The target is small nuclear ribonucleoprotein polypeptide A, with the sequence: MAVQDARPNHTIYINNLNEKIKKDELKKSLYAIFSQFGQILDILVSRSLKMRGQAFVIFKEISSATNALRSMQGFPFYDKPMVNSPQKKKGIG

The starting binder was a nanobody (VHH) of 115 residues: QLQLVESGGGLVQAGGSMRLSCAASRNIANLGVGWHRQAPGKQRELVAKIIYEKPDYADSVKGRFTISRDNTKNTVYLQMNSLKVEDTAVYYCAAFSQSEIKLYWGQGTQVTVSS

Modelled complex:
């Protein structure tokens, strides 16, 4: 098993999102909140069975991602608490 | 639409106590609320928050700081005990409205802990 990096990541993985929210609305809302922590390069959302209720927020700077992750952890978002973590490194998607 | 104004900061000796207040311009009962801090040359970091009446704390302040709120006064508090020089920072009040999808910030209040 290669340790890609134990370091903080530019990308936040967000779980426990409300699955009833349409993709475009979810991306807009995530951008509105997370852009306050720094420049966002992209937000990835899929409504597939495996990826629904999940999103990735990709920041330009690692420090922005770290701050955003900690600051928003557990806040209710569309009536469900956000569960944030760094995106896992190589080998897990 | 929501204004947050912090007060109560100042100079305190290490080992001392201080209570910060955050006055909100409207009812905050349905909001997540919290305190963050930013030391010189460092990024803003979470100190404490309340979500659904459950407080949560950064490891560095557990057992020393207590977050609370008085919804009748639309005020959030941070009681800081056993202060350390490392607690020196500008402290910011924050409130999150899921209905507006917006995170609000106060202007900050300086806390300086001298040895």
């Amino acid at each position: 098993m290669a340790v890609q990096d134990a370091r903080p990541n530019h990308t936040i993985y967000i779980n426990n999102l409300n699955e009833k929210i349409k993709k475009d609305e979810l991306k807009k809302s995530l951008y509105a909140i997370f852009s306050q922590f720094g420049q966002i390069l992209d937000i990835l959302v899929s409504r597939s069975l495996k990826m629904r209720g999940q999103a990735f927020v990709i920041f330009k700077e690692i420090s922005s991602a770290t701050n955003a992750l900690r600051s928003m952890q557990g806040f209710p978002f569309y009536d469900k608490p956000m569960v944030n973590s760094p995106q896992k490194k190589k080998g897990i998607g | 639409q929501l204004q947050l104004v912090e007060s109560g900061g100042g100079l305190v000796q290490a080992g001392g106590s201080m209570r910060l207040s955050c006055a909100a311009s409207r009812n905050i009962a349905n909001l997540g609320v919290g305190w963050h801090r930013q030391a010189p040359g460092k990024q803003r970091e979470l100190v404490a928050k309340i979500i659904y009446e459950k407080p949560d704390y950064a490891d560095s302040v557990k057992g020393r700081f207590t977050i609370s709120r008085d919804n009748t006064k639309n005020t959030v508090y941070l009681q800081m005990n056993s202060l350390k020089v490392e607690d020196t920072a500008v402290y910011y009040c924050a409130a999150f409205s899921q209905s507006e999808i917006k995170l609000y910030w106060g202007q900050g209040t300086q806390v300086t802990v001298s040895s």

Residues are numbered sequentially along each chain, not by an antibody scheme. All structures and changes in binding described here were computed, not measured.

The site combined helical target residues, including S29, I33, Q36, F37 and R70 to M72, with a strand from G74 to F77 and the adjoining loop residues Q73, Y78 and D79. In the starting binder's CDR2, K49 hydrogen-bonded to the backbone of target Q73 and touched F75, I51 lay along target G74 to P76, and Y52 met target P76. In CDR3, F96 sat against target I33, M72 and F75, while Q98 touched target P76 and hydrogen-bonded to the backbone of Y78 and D79. Binder I101 covered target S29, I33, F77 and Y78, and binder L103 met target F37. Framework residues H36, Q43 and W105 touched target S71, S63 and F37, respectively.

## Candidate 1: A29V+L103I

The A29V+L103I variant showed improved predicted binding over the starting design. Binder L103 had touched only target F37, whereas isoleucine also reached I33 and Q36. Its branch nearer the backbone may fit this helical surface better. Binder position 29, in CDR1, made no lasting contact either way, and binder H36 lost target S71. The contacts point to position 103, but the edits were not separated, and both were carried forward.

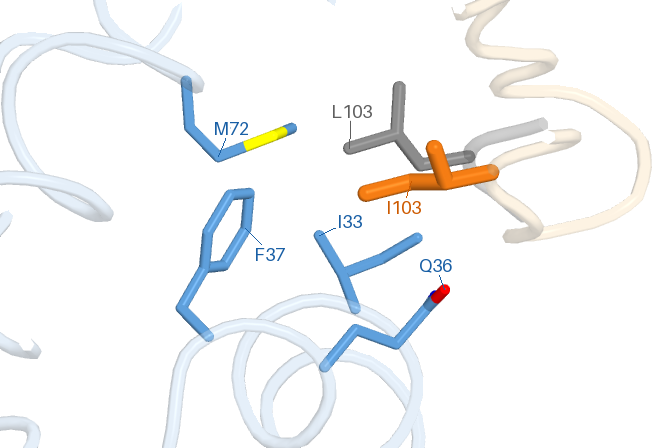
Binder edit L103I beside target I33, Q36, F37 and M72, with the old side chain gray, the new one orange and target residues blue. Dashes in these pictures mark polar contacts in a single prediction; the description keeps to bonds found in a majority of the models.

## Candidate 2: Y52K+F96Y

Computed against the best design so far, Y52K+F96Y was negative for binding. Binder K52 only grazed target P76, where tyrosine had rested. Binder Y96 kept target F75 but lost I33 and M72, perhaps because a hydroxyl is awkward among nonpolar side chains. Nearby, binder Q98 traded its hydrogen bond to the backbone of target Y78 for one to D79, and binder I101 lost target F77. Neither edit was kept.

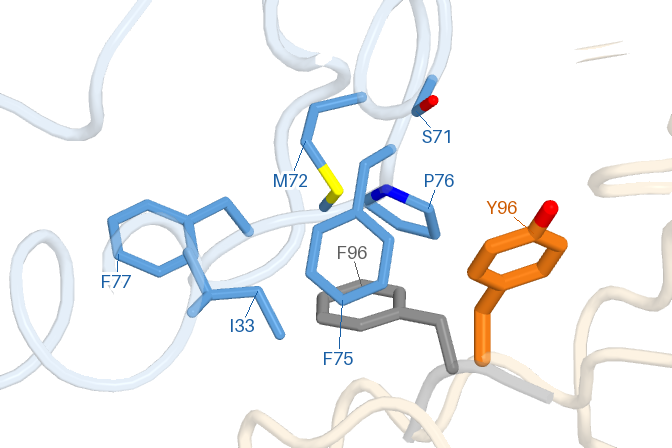
Binder edit F96Y among target I33, M72, F75 and F77.

## Candidate 3: D56Q+K102L

In summary, D56Q+K102L was a large predicted setback. The variant could not be placed reliably on the target and was dropped. Beforehand, binder D56 in CDR2 had made no persistent contact, and K102 in CDR3 had only brushed target I33. Both edits removed a charge, but the contacts do not explain the result.

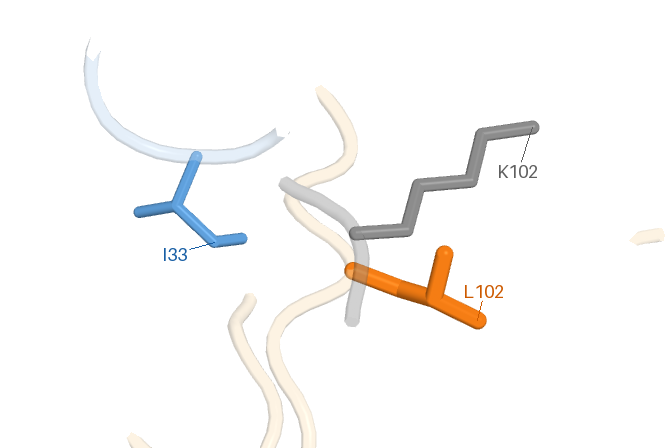
Binder edit K102L near target I33, with the variant laid onto the earlier design's pose.

## Candidate 4: I51F

The I51F variant showed improved binding in the prediction. Isoleucine had lain against target G74 and F75, and phenylalanine lay against F75 and P76. An aromatic ring offers a broad face to both phenylalanine and proline, which probably suited this strand. Binder K49 also gained contact with target S71, and binder D56 formed a salt bridge with target R70. This single edit was carried forward.

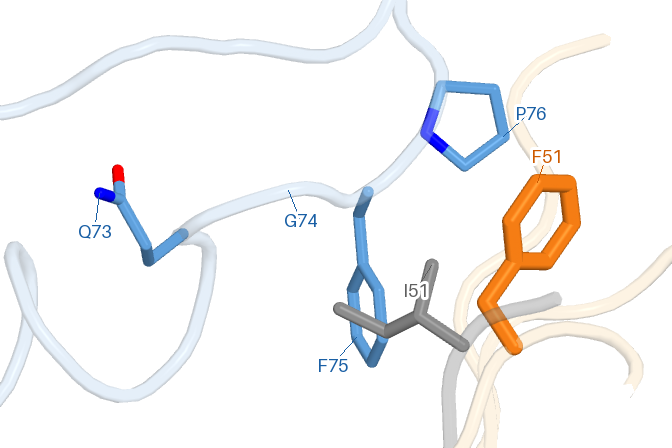
Binder edit I51F beside target Q73, G74, F75 and P76.

## Candidate 5: F96W+I101L

Against the best design so far, the computed outcome of F96W+I101L was strongly negative. Binder W96 retained target I33, M72 and F75, adding contact with P76 and a hydrogen bond to its backbone. However, binder L101 lost target Y78, binder I103 lost target I33, and binder W105 lost a hydrogen bond to target Q36. The larger ring may have gained its contacts at its neighbours' expense, though the leucine could also have contributed. Both edits were discarded.

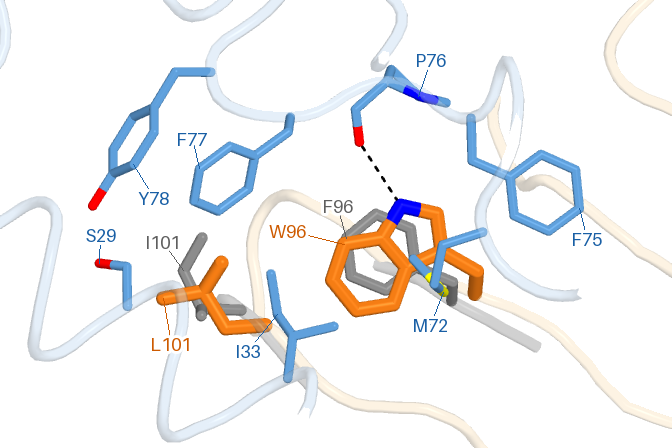
Binder edits F96W+I101L with target S29, I33, M72 and F75 to Y78.

## Candidate 6: F96H

F96H amounted to a large setback for predicted binding. Phenylalanine had been nestled against target I33, M72 and F75, and with histidine no dependable binding arrangement emerged. Histidine is also a flat ring, but it is smaller and much more polar, so it probably matched this hydrophobic patch poorly. Binder F96 stayed.

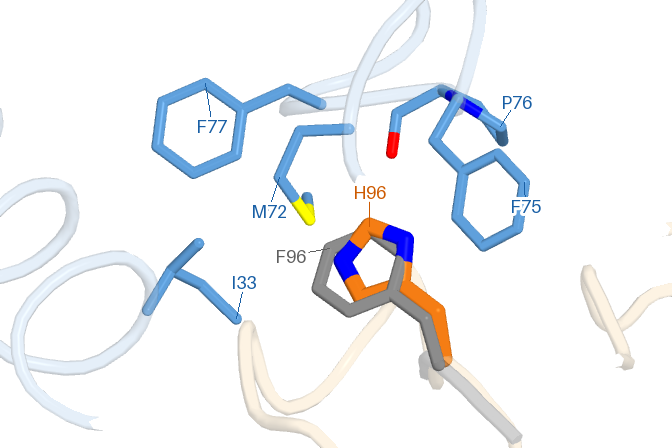
Binder edit F96H among target I33, M72, F75, P76 and F77.

## Candidate 7: K49V+F51Y

The K49V+F51Y variant showed greatly reduced predicted binding. Binder K49 had hydrogen-bonded to the backbone of target R70 and Q73 while lying against S71, Q73 and F75, and binder F51 had covered target F75 and P76. The variant's position was too uncertain to assign new contacts. Valine has neither lysine's reach nor its amino group, a plausible cause, although this pair alone could not establish that. It was set aside.

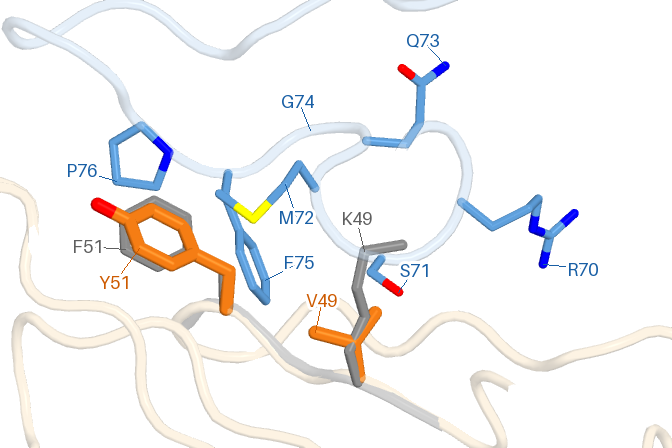
Binder edits K49V+F51Y beside target R70 to P76, with the variant laid onto the earlier design's pose.

## Candidate 8: V33L+F51Y

Computed against the best design so far, V33L+F51Y was positive for binding. Binder Y51 covered target F75 and P76 as phenylalanine had, and binder position 33, in CDR1, still only skimmed F75. The salt bridge from binder D56 to target R70 disappeared, so the contacts offer no clear reason for the gain. Both edits were carried forward. Tyrosine's acceptance here suggests that K49V was the main problem in candidate 7.

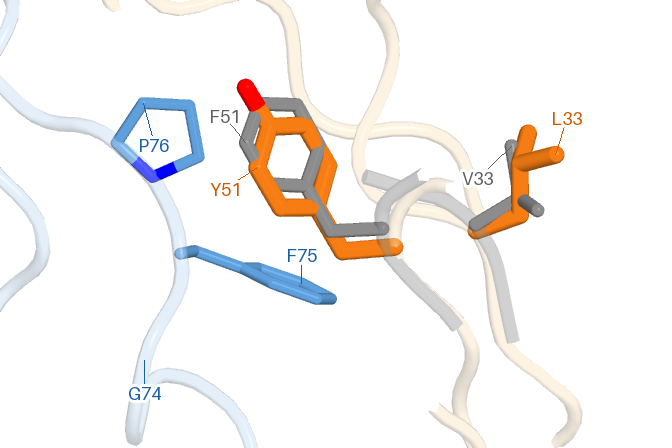
Binder edits V33L+F51Y with target G74, F75 and P76.

## Candidate 9: I101L

In short, I101L was a predicted setback. Leucine kept target S29, I33 and F77 but lost Y78, and binder I103 lost target I33, both as in candidate 5. Binder L46 also lost a backbone hydrogen bond to target N67 and contact with S71, although binder K49 gained a bond to the backbone of target R70. The two side chains are isomers, so branching probably mattered here. Isoleucine was retained.

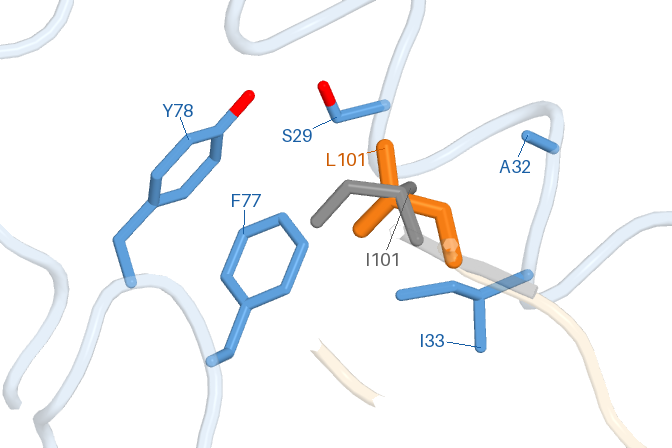
Binder edit I101L among target S29, A32, I33, F77 and Y78.

## Candidate 10: Y51L+Q98H

The Y51L+Q98H variant showed sharply reduced binding in the model. Binder L51 still touched target F75 and P76. Binder H98 stayed against target P76 but lost glutamine's hydrogen bonds to the backbone of Y78 and D79, which may have anchored CDR3. Binder L46, K49 and I101 also lost target S71, Q73 and Y78, respectively. Either edit could have contributed, and neither was kept.

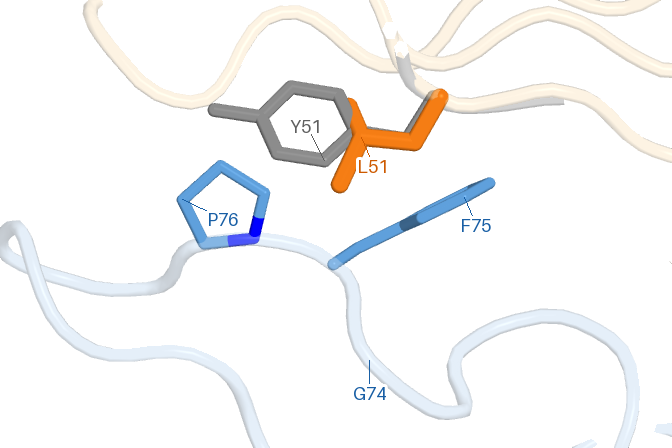
Binder edit Y51L beside target G74, F75 and P76.

## Candidate 11: K49T+F96Y

Relative to the best design so far, K49T+F96Y was computed to be strongly negative for binding. No trustworthy placement was found, and the pair was dropped. Threonine is probably too short to reproduce binder K49's bond to the backbone of target Q73, while tyrosine would bring a hydroxyl toward target I33, M72 and F75. Both positions had figured in earlier setbacks, so the blame could not be divided.

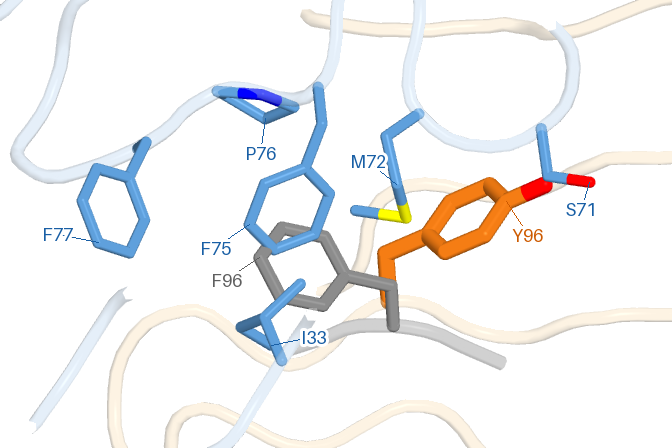
Binder edit F96Y with target I33, S71, M72 and F75 to F77.

## Candidate 12: Y51I+F96L

The prediction for Y51I+F96L was a large setback. Binder I51 kept target F75 and P76, while binder L96 held target M72 and F75 but no longer reached I33. Binder L46 and K49 lost their packing against target S71, and K49 also against target Q73. New contacts, from binder K49 to the backbone of target R70 and from binder Y52 to target P76, apparently could not offset the removal of two aromatic rings. Both edits were discarded.

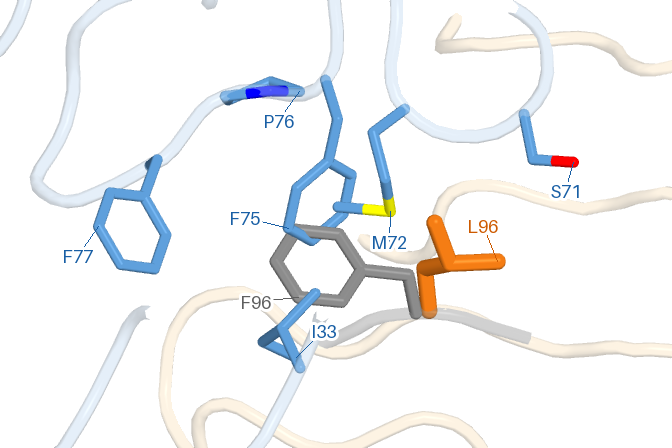
Binder edit F96L among target I33, M72, F75 and F77.

## Candidate 13: Y57H

The Y57H variant showed essentially unchanged predicted binding. This CDR2 residue hydrogen-bonded to target R70 through its own backbone both before and after the edit. A backbone contact can survive a change of side chain, which probably explains the tolerance. With no clear gain, binder Y57 stayed.

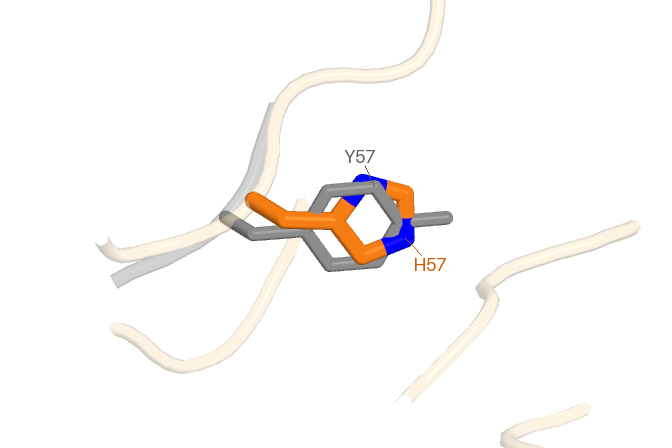
Binder edit Y57H, with no target residue close enough to be drawn.

## Candidate 14: I50L+Y51A

Computed against the best design so far, I50L+Y51A was negative for binding. Binder position 50 hardly touched target F75 with either side chain. Binder A51 kept target F75 but lost P76, as might be expected when a ring shrinks to a methyl group. Binder Y52 picked up target P76 and binder D56 regained its salt bridge with target R70, possibly softening the loss. Neither edit was kept.

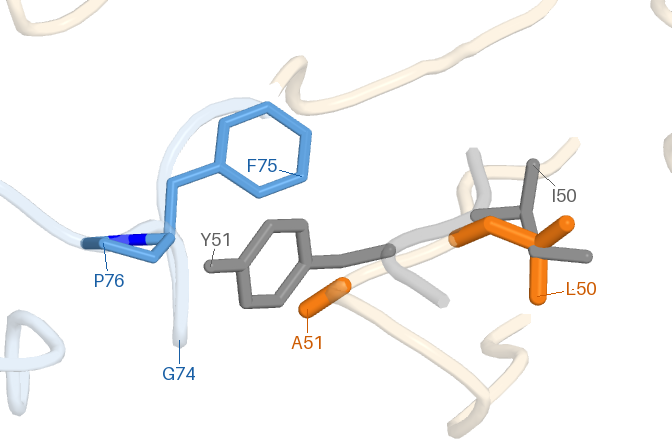
Binder edits I50L+Y51A beside target G74, F75 and P76.

## Candidate 15: F96P+I103L

Overall, F96P+I103L was a large predicted setback. Binder F96 and I103 had together covered target I33, Q36, F37, M72 and F75, and the variant had no convincing bound position. Leucine at 103 had been compatible with the starting interface, so proline is the likelier cause: it removes the aromatic ring and constrains the backbone. The pair was dropped.

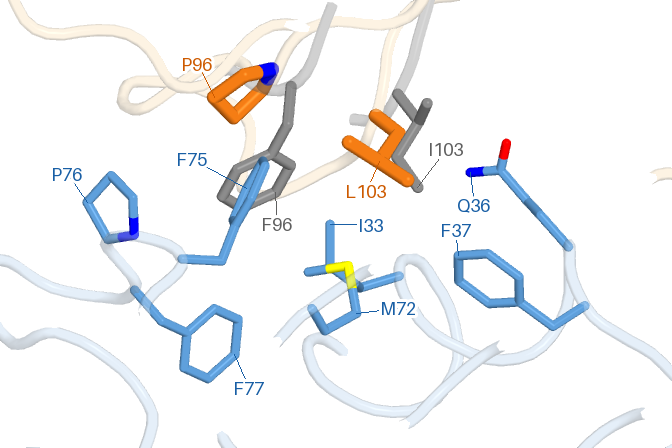
Binder edits F96P+I103L with target I33, Q36, F37, M72 and F75.

## Candidate 16: K49N

The K49N variant showed far weaker predicted binding. Lysine had stretched along target S71, Q73 and F75 and hydrogen-bonded to the Q73 backbone; with asparagine, the binder could not be positioned with confidence. Asparagine can also donate hydrogen bonds, so this isolated edit suggests that lysine's length, its charge or both were needed. Binder K49 was retained.

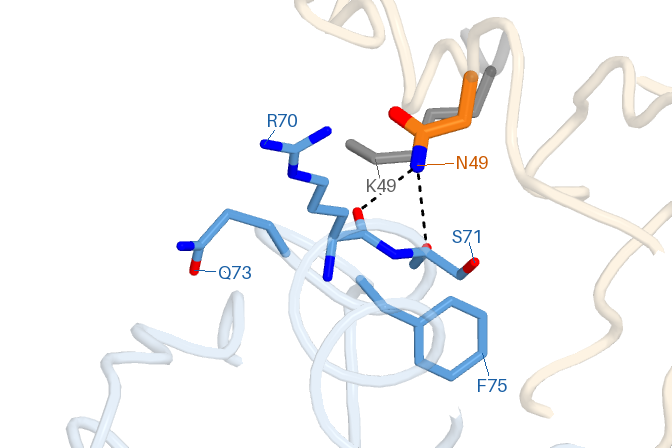
Binder edit K49N beside target R70, S71, Q73 and F75.

## Candidate 17: G32K+L33Y

Against the best design so far, the computed effect of G32K+L33Y was strongly negative. Both CDR1 residues had only grazed target F75, yet the variant yielded no reliable complex. Such light contacts do not explain the loss. Larger side chains may have crowded the interface, or replacing glycine may have reshaped the loop. Both edits were set aside.

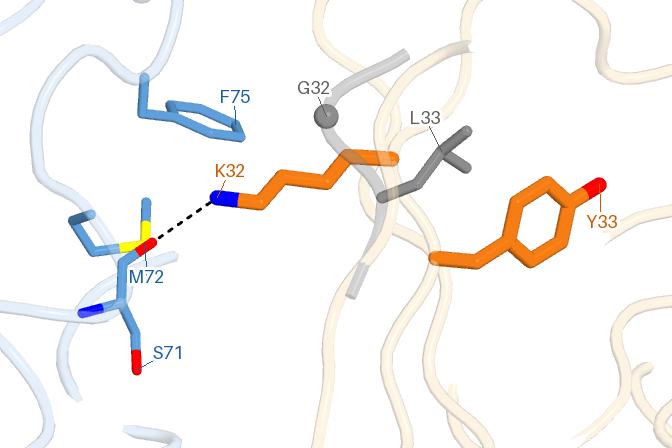
Binder edits G32K+L33Y near target S71, M72 and F75.

## Candidate 18: I50W+Y51F

In summary, I50W+Y51F was a large setback in predicted binding. Binder F51 touched target M72 and G74 as well as F75 and P76, but binder W50 lacked even isoleucine's faint contact with F75. Binder L46 lost target N67 and S71, and binder K49 lost target F75. Since phenylalanine at 51 had served well earlier, the bulky tryptophan probably disturbed its surroundings. Neither edit was kept.

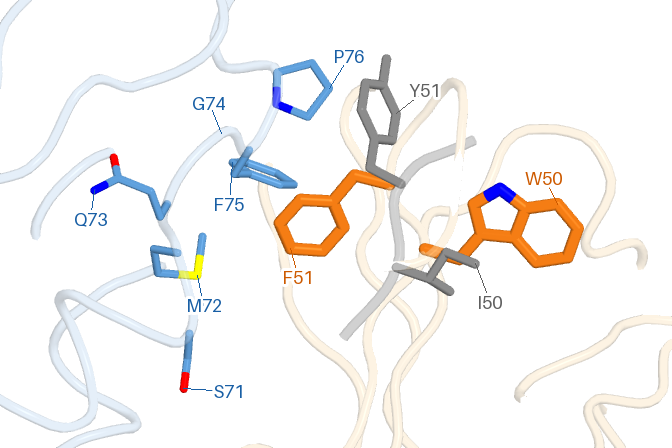
Binder edits I50W+Y51F beside target S71 to P76.

## The best design and what the target wants

Candidate 8 was the best overall, carrying A29V+V33L+I51Y+L103I relative to the start: QLQLVESGGGLVQAGGSMRLSCAASRNIVNLGLGWHRQAPGKQRELVAKIYYEKPDYADSVKGRFTISRDNTKNTVYLQMNSLKVEDTAVYYCAAFSQSEIKIYWGQGTQVTVSS

Its predicted binding was far better than that of the starting design, and its interface was modelled with confidence.

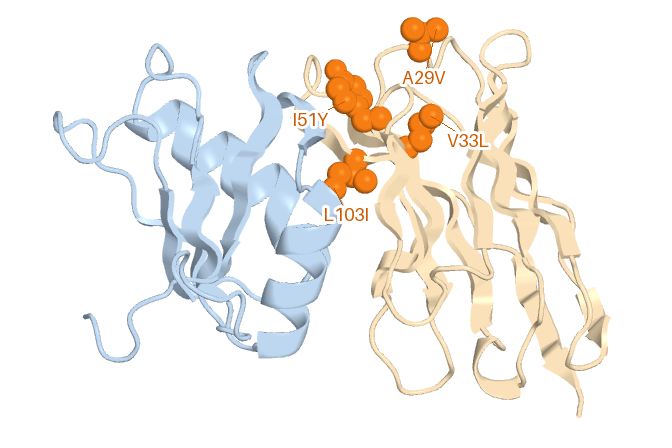
The whole final complex, with the target pale blue, the binder pale orange and the side chains that differ from the start as orange spheres.

The predictions favor a binder that surrounds target F75 with three side chains. The first is phenylalanine at 96, which also spans target I33 and M72. Every candidate that replaced it fared worse, although only histidine was tried alone. The second is lysine at 49, long enough to lie along the surface and bond to the backbone of target Q73. The third is an aromatic ring at 51, tyrosine or phenylalanine, over target F75 and P76.

Around that core, the predictions favor isoleucine at binder position 101, reaching target Y78. On the weaker evidence of paired edits, they also favor isoleucine at 103 against target I33, Q36 and F37, and glutamine at 98 for the backbone of target Y78 and D79. The modelled rim adds hydrogen bonds from binder Q43 and W105 and from the backbones of binder R44, L46 and Y57, the last of which tolerated histidine.

The predictions argue against shortening binder K49, changing the size or polarity of binder F96, or moving the branch of binder I101. Less certainly, they also discourage added bulk at binder positions 32, 33 and 50 and the combined removal of the charges at 56 and 102, even though these residues made little or no contact with the target in the best design.